Improving a nanobody against a phage integrase SAM-like domain

The target is a phage integrase N-terminal SAM-like domain-containing protein from Gammaproteobacteria, possibly just one domain of it. The binder is a 120-residue nanobody. All structures and changes in binding here come from computation, with nothing measured.

Target sequence: MMCKPGSPFLASIYEQMLTARYAIATINAYLYWIKFFIRYHQLRHPLSLGEAEVQQCLTFLACERRVAAKTQAQALNALVFLYKSVLQRPLGLSMAFQHSSKSPSCLVS

Starting nanobody: QVQLVESGGGLVQAGGSLRLSCAASGSITFIFGMGWYRQAPGKQREVVATSYSGGVTSYADSVKGRFTISRDNDKNTVDLQMNNLKPEDTADYYCRAGVVIRSLGEYEYWGQGTQVTVSS

Co-folded model of the target and the binder:
């Protein structure tokens, strides 16, 4: 199951957030992270992905890209919104991932 | 494949009501949006109402307060309740759906249309 960049699905997310009166900056930030997540998983559609793939992406941000904690939190918020509000398949509360910090504990298995 | 089948069109007097229905069938994993468009003779096709996956709805200004879109995710249907119809509402009405088909990806489909004629 594939999701093209600029897809009708992504366009529908923009339209419904605009209709629900989200601030433009929030819409752009959420779409940025949703697109990042799709690209990270080789253009696989988010409906074929789930908690494990979200955890993997967030851990990558912390361990490989070493993004600030605030940046990783923004990505998490966007993906929570995607699964809860758009796909109506909320992520589980016990989802685990490596958090961004000054000294992240990134184990190599 | 996916098919969209509209029903409910017809001839009605001004001030009357009609309910359009559209059923989506086929290999559908997820419907990310369903809506209604219309095209009057000599005019461009225009959006009438849209129902997004999250429950958000949008309406053209010309139909706000008169038309109501509703969606049944269990039956993959979208309905348009049209009240207080005016001659200006005369058009071919088309169902549109944005869908995800498991191994194939994202697609948009159109129905064949249903004619609505509002006489004065």
């Amino acid at each position: 199951m594939m999701c093209k960049p600029g897809s009708p699905f992504l366009a529908s997310i923009y339209e419904q957030m605009l209709t629900a009166r989200y601030a433009i900056a929030t819409i752009n930030a959420y779409l940025y992270w949703i697109k990042f997540f799709i690209r990270y998983h080789q253009l696989r559609h988010p409906l074929s992905l789930g908690e494990a793939e979200v955890q993997q992406c967030l851990t990558f941000l912390a361990c490989e890209r070493r993004v600030a904690a605030k940046t990783q939190a923004q990505a998490l918020n966007a993906l929570v919104f995607l699964y809860k509000s758009v796909l109506q398949r909320p992520l589980g509360l016990s989802m685990a991932f490596q958090h961004s910090s000054k000294s992240p504990s990134c184990l190599v298995s | 494949q996916v098919q969209l089948v509209e029903s409910g069109g017809g001839l009605v007097q001004a001030g009357g009501s009609l309910r359009l229905s559209c059923a989506a069938s086929g290999s559908i994993t997820f419907i990310f949006g369903m809506g209604w468009y219309r095209q009057a003779p000599g005019k461009q096709r225009e959006v009438v109402a849209t129902s997004y996956s999250g429950g958000v709805t949008s309406y053209a200004d010309s139909v706000k307060g008169r038309f109501t879109i509703s969606r049944d995710n269990d039956k993959n249907t979208v309905d348009l309740q049209m009240n207080n119809l005016k001659p200006e509402d005369t058009a071919d009405y088309y169902c549109r759906a944005g869908v995800v088909i498991r191994s194939l990806g994202e697609y948009e489909y159109w129905g064949q249309g249903t004619q609505v004629t509002v006489s004065s």

Residues are numbered sequentially along each chain, not by an antibody scheme. The starting nanobody meets a largely helical surface with all three CDR loops. In CDR1, Phe30 rests on the target's Leu47 and Leu87, and Phe32 on its Pro8, Phe9 and Ser12. In CDR2, Tyr52 lies along target Ser12, Glu15 and Gln16, hydrogen bonding to Glu15. Beside it, Ser53 hydrogen bonds to target Val86 and Gln88, while Val56 covers target Gln16 and Thr19. In CDR3, Val100 meets the target's Met1, His45 and Leu47, Glu106 hydrogen bonds to its Ser7, His45 and Phe9 backbone, and Glu108 leans on its Pro8.

Every mutation is in the nanobody. Each trial is built on and compared with the reference, the best design so far, which is initially this one.

Trial 1. With S53D and V56S, predicted binding is worse. The variant has no reliable pose, so only the old contacts can guide us. Aspartate may put a negative charge near the backbone carbonyl of target Val86, and serine offers less surface than valine to target Gln16 and Thr19. Either could be responsible, and neither is kept.

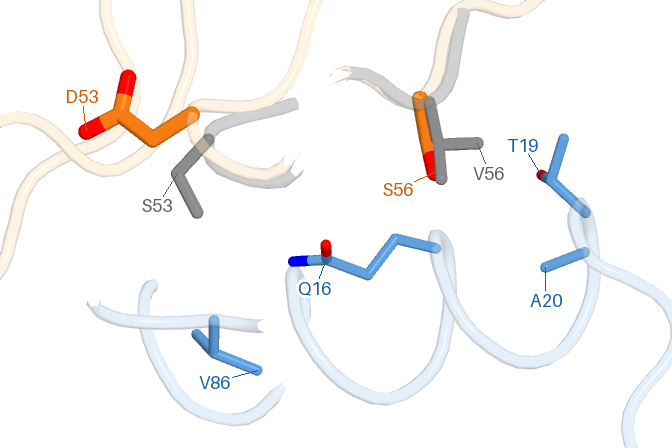
S53D and V56S laid onto the reference pose near target Gln16, Thr19 and Val86, with old side chains gray, new ones orange and target residues blue. Dashes in these pictures mark polar contacts in a single prediction; some don't hold up in repeat predictions, and the text doesn't count them.

Trial 2. After S58Y and S103V, computed binding is on par with the reference. Ser58 in CDR2 only grazes target Thr19, whereas the longer tyrosine packs against it. In CDR3, Ser103 brushes target Met1, and valine makes no lasting contact. These peripheral changes bring no net benefit, so the reference stays.

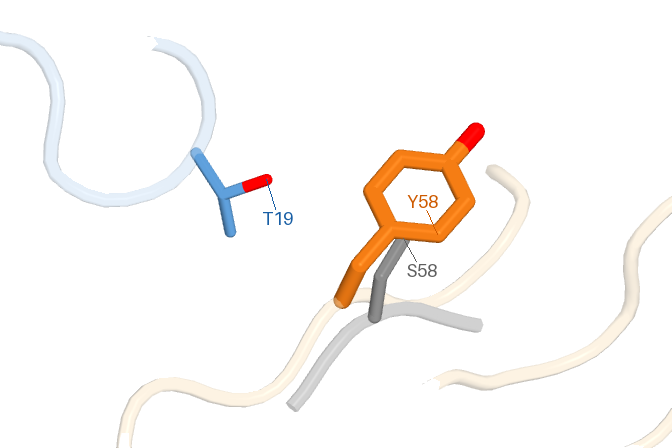
S58Y beside target Thr19.

Trial 3. Combining F30Y and F32M gives far lower predicted affinity. No dependable pose emerges. Tyrosine would bring a polar hydroxyl toward target Leu47 and Leu87, while methionine replaces the flat ring on target Pro8 and Phe9 with a flexible chain. Their effects cannot be separated, and both are dropped.

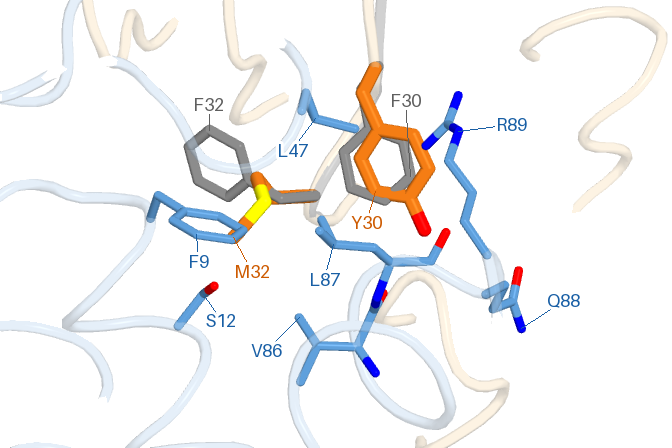
F30Y and F32M laid onto the reference pose, with target Phe9, Ser12, Leu47 and Leu87.

Trial 4. According to the model, F30I greatly decreases binding. The nanobody no longer settles into a clear position. Isoleucine is hydrophobic too, but it is shorter and branches near the backbone, so spanning target Leu47 and Leu87 probably takes phenylalanine's reach and shape. Phe30 stays.

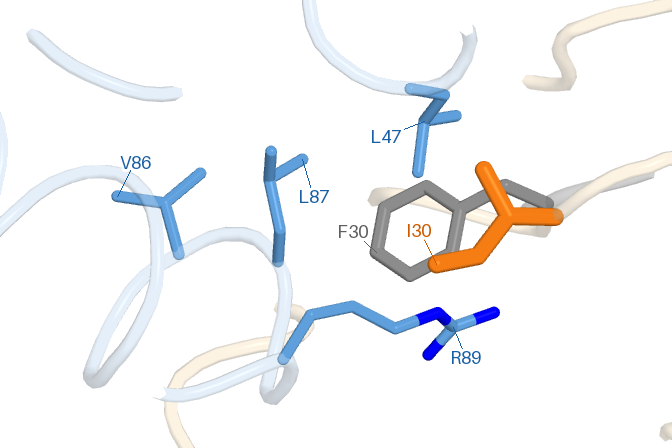
F30I near target Leu47, Val86 and Leu87.

Trial 5. The F32L variant is predicted to be a much weaker binder than the reference. Its placement is uncertain. Aromatic rings stack well against proline and against each other, which may explain why leucine cannot stand in for Phe32 on target Pro8 and Phe9. The mutation is discarded.

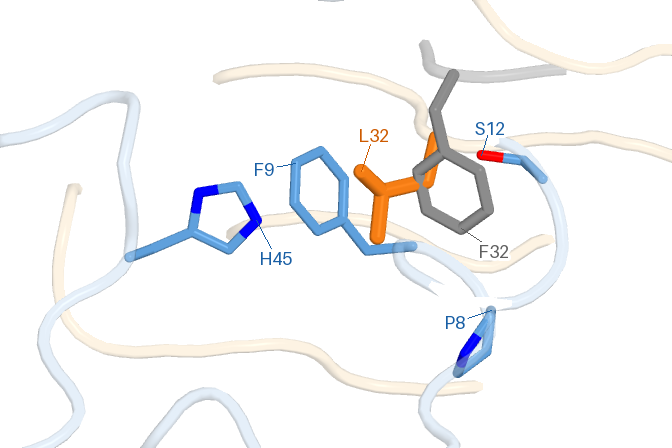
F32L near target Pro8, Phe9 and Ser12.

Trial 6. For the nanobody carrying S53T and E108I, modelled association is favored over the reference. Thr53 keeps serine's hydrogen bond to the target's Val86 backbone and loses the one to Gln88. It also bonds to target Gln16 and the Ser85 backbone, and packs on Val86, as suits a side chain with both a hydroxyl and a methyl group. Ile108 covers target Pro8 as glutamate did, but without bringing a charge to that nonpolar ring.

Elsewhere, the Phe32 backbone gains a hydrogen bond to target Ser12 and Glu106 packs on target Pro8, while Tyr52 loses its packing on Ser12. The credit belongs to the pair, and both mutations enter the new reference.

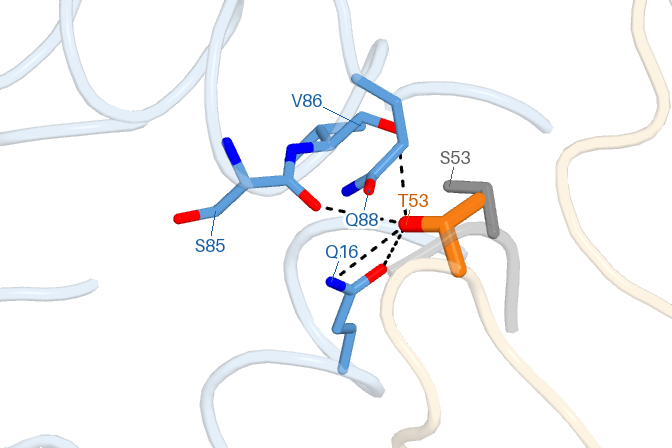
S53T among target Gln16, Ser85, Val86 and Gln88.

Trial 7. With T29P and G54V, binding is expected to be worse. Both sit at the rim. In CDR1, position 29 still skims target Arg89 but no longer Leu47, and in CDR2, position 54 still skims target Gln88 but no longer Ser85. Val100 gains packing on target His45, and Glu106 loses it on Pro8. These small shifts explain little, though both mutations could restrict loop conformation. Neither is retained.

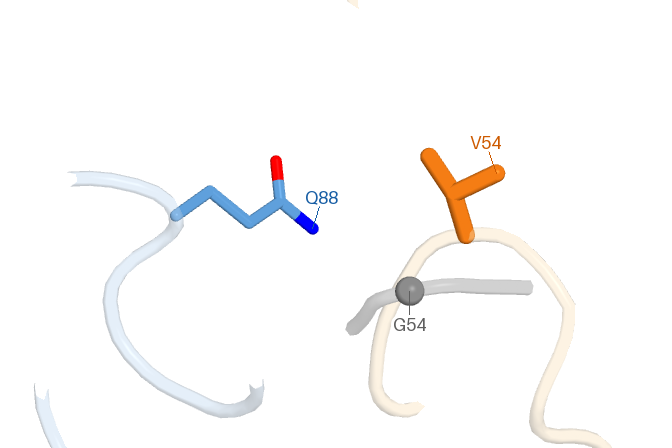
G54V beside target Gln88.

Trial 8. After Y52S and E106W, computed binding is far worse than that of the reference. No convincing complex is found. Serine is probably too short to replace Tyr52 along target Glu15 and Gln16, and tryptophan swaps the carboxylate near target Ser7 and His45 for a bulky ring. The pair is set aside.

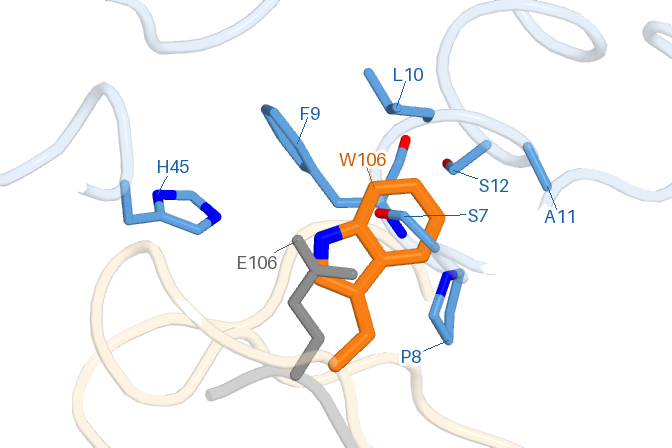
E106W laid onto the reference pose near target Ser7, Pro8, Phe9 and His45.

Trial 9. E106Y alone gives much lower predicted affinity. It too lacks a trustworthy pose. Glu106 hydrogen bonds to target Ser7, His45 and the Phe9 backbone near the start of a helix, where exposed backbone NH groups generally welcome a negative charge. A large, neutral ring probably suits this spot poorly, and the reference is unchanged.

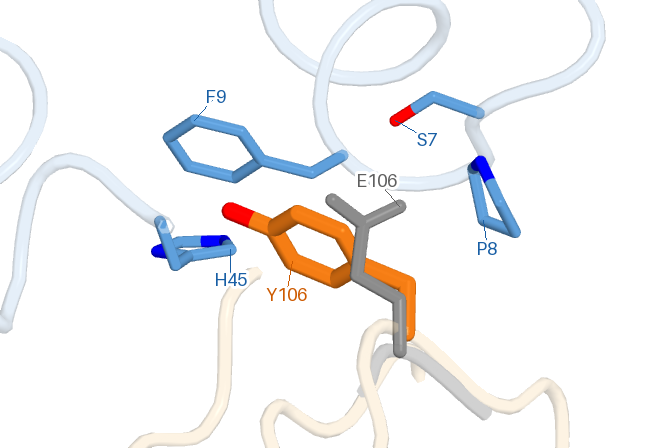
E106Y laid onto the reference pose near target Ser7, Phe9 and His45.

Trial 10. In the model, Y52N sharply decreases binding. The pose becomes unreliable. Asparagine can form hydrogen bonds, but it presumably lacks the length and surface to both bond to target Glu15 and lie across Glu15 and Gln16. Tyr52 remains.

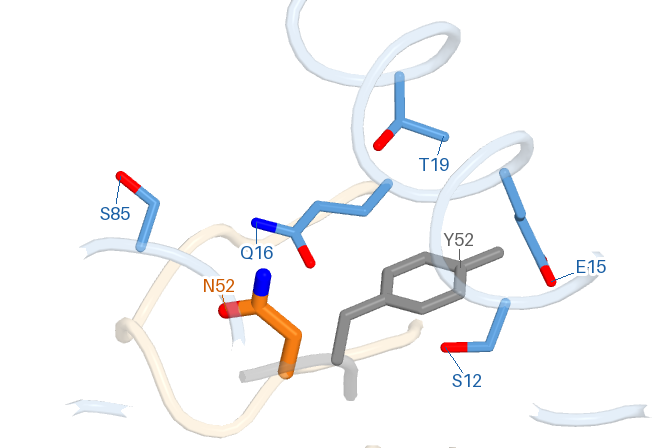
Y52N near target Ser12, Glu15, Gln16 and Thr19.

Trial 11. Versus the reference, the T29I variant is predicted to be the stronger binder. Like threonine, isoleucine only brushes target Leu47 and Arg89, so the contacts do not explain the gain. A more hydrophobic neighbor for Leu47, or a better-shaped CDR1, is a possibility. T29I is carried forward into the new reference.

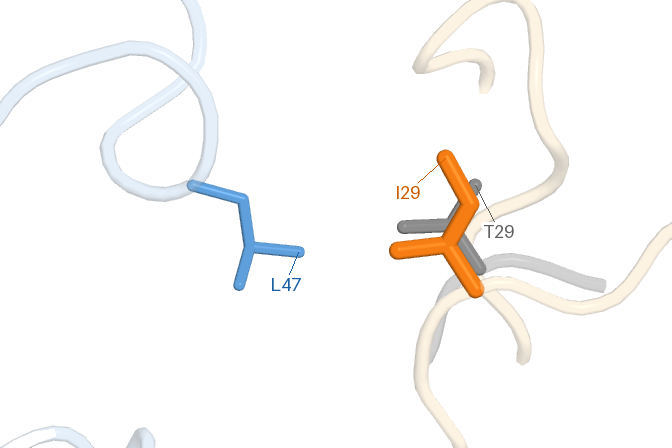
T29I beside target Leu47.

Trial 12. With Y52G and S103H, modelled association is strongly disfavored. No clear pose results. Glycine removes the whole side chain that meets target Glu15 and Gln16, while Ser103 had hardly any contact to lose. Trial 10 makes position 52 the likelier cause, although the histidine is not tested alone. Both are dropped.

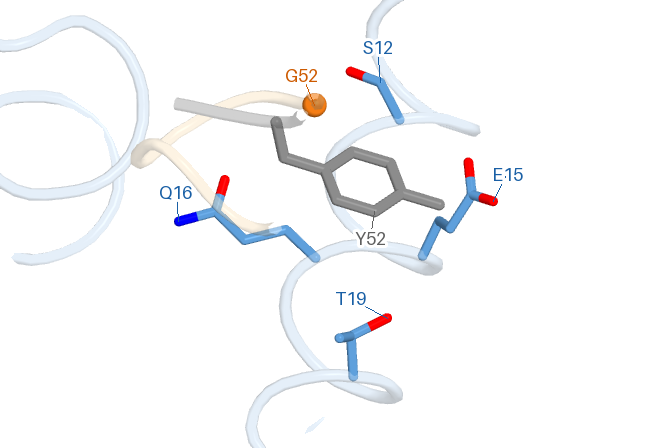
Y52G near target Ser12, Glu15, Gln16 and Thr19.

Trial 13. Under F32L and I108W, predicted binding is far worse. The model cannot place the nanobody with confidence. Both positions normally touch target Pro8, and a larger ring at 108 does not make up for the one removed at 32. Since F32L was damaging alone, this says little about tryptophan itself. The reference stands.

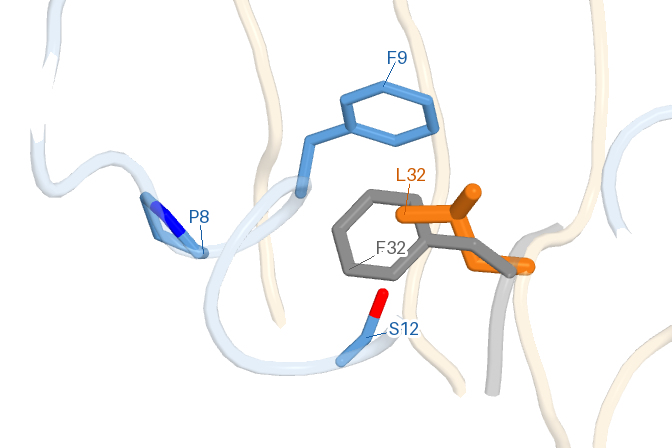
F32L beside target Pro8, Phe9 and Ser12.

Trial 14. After F30L and Y52K, expected binding falls far below that of the reference. Again there is no dependable pose. Leucine keeps a hydrophobic group for target Leu47 and Leu87, and lysine could in principle pair with target Glu15, but each removes an aromatic ring that earlier trials suggest matters. Neither is adopted.

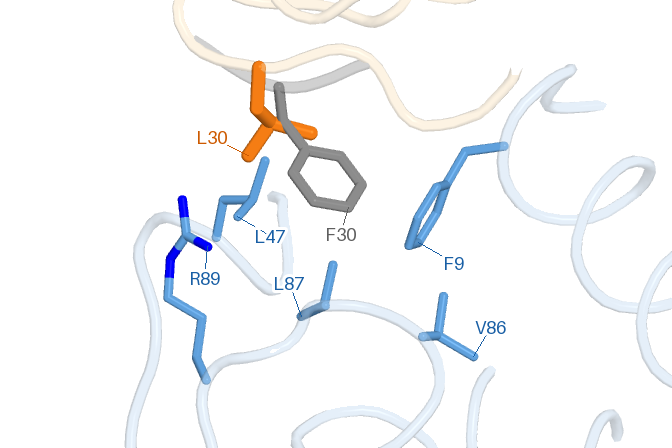
F30L laid onto the reference pose near target Leu47, Val86 and Leu87.

Trial 15. Pairing F32Y with E106D gives far lower computed affinity. The nanobody takes a different pose. Tyr32 leaves the target's Pro8, Phe9 and Ser12 to pack on its Leu76, Leu93, Met95 and Phe97, with a hydrogen bond to the Met95 backbone. Asp106 has no steady partner. New contacts in a shifted pose need not signal improvement, and this pair is not kept.

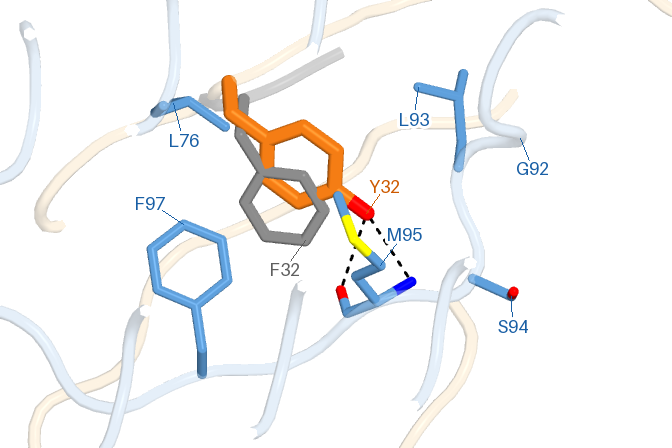
F32Y near target Leu76, Leu93, Met95 and Phe97, with the old nanobody laid onto the new pose.

Trial 16. According to the model, L104F with E106D increases binding. In CDR3, Leu104 only skirts target Met1, His45, Leu47 and Ser48, whereas the broader phenylalanine packs on His45, Leu47 and Ser48. The shorter Asp106 gives up His45 but keeps the hydrogen bonds to target Ser7 and the Phe9 backbone, along with packing on Phe9. Val100 also packs on target His45, and Thr53 on target Val86.

Neither mutation is isolated, but aspartate is evidently tolerated here, which points toward Tyr32 as the problem in trial 15. Both join the new reference.

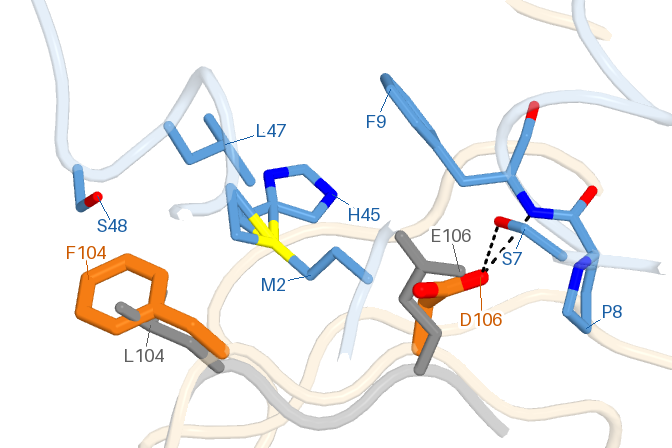
L104F and E106D among target Ser7, Phe9, His45, Leu47 and Ser48.

Trial 17. On this reference, the F32L variant is predicted to be a far weaker binder. A reliable pose is lost once more. The gains elsewhere apparently cannot replace Phe32's fit against target Pro8, Phe9 and Ser12, so phenylalanine stays.

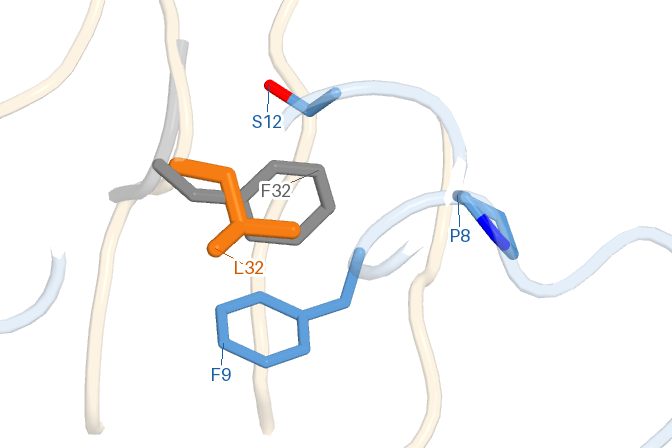
F32L laid onto the reference pose near target Pro8, Phe9 and Ser12.

The best design overall comes from trial 16 and carries T29I, S53T, L104F, E106D and E108I. It has a confidently modelled interface and is predicted to bind far better than the start.

Final nanobody: QVQLVESGGGLVQAGGSLRLSCAASGSIIFIFGMGWYRQAPGKQREVVATSYTGGVTSYADSVKGRFTISRDNDKNTVDLQMNNLKPEDTADYYCRAGVVIRSFGDYIYWGQGTQVTVSS

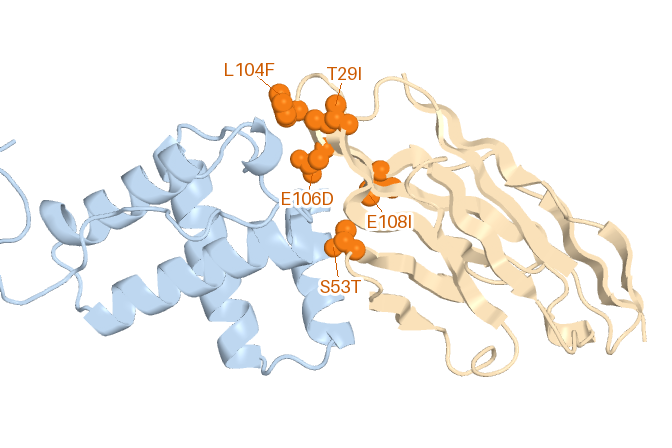
The whole final complex, with the target pale blue, the nanobody pale orange and side chains that differ from the start as orange spheres.

Against this target, the predictions favor keeping three aromatic anchors on the nanobody: Phe30 on target Leu47 and Leu87, Phe32 on Pro8, Phe9 and Ser12, and Tyr52 along Glu15, Gln16 and Thr19. They also favor an acidic residue at 106, facing target Ser7 and the Phe9 backbone.

Around this core, the preferred design has a small hydroxyl-bearing threonine at 53 for target Gln16, Ser85 and Val86, and retains Val56 over Gln16 and Thr19. Nonpolar side chains complete it, with Val100 and Phe104 on the target's His45 and Leu47, Ile108 on its Pro8, and Ile29 at the rim. Of the adopted mutations, only T29I is supported on its own.

The predictions argue against replacing the anchors, even with similar residues, and against bulky rings at 106. More tentatively, they disfavor S53D with V56S, and T29P with G54V, which are tested only as pairs.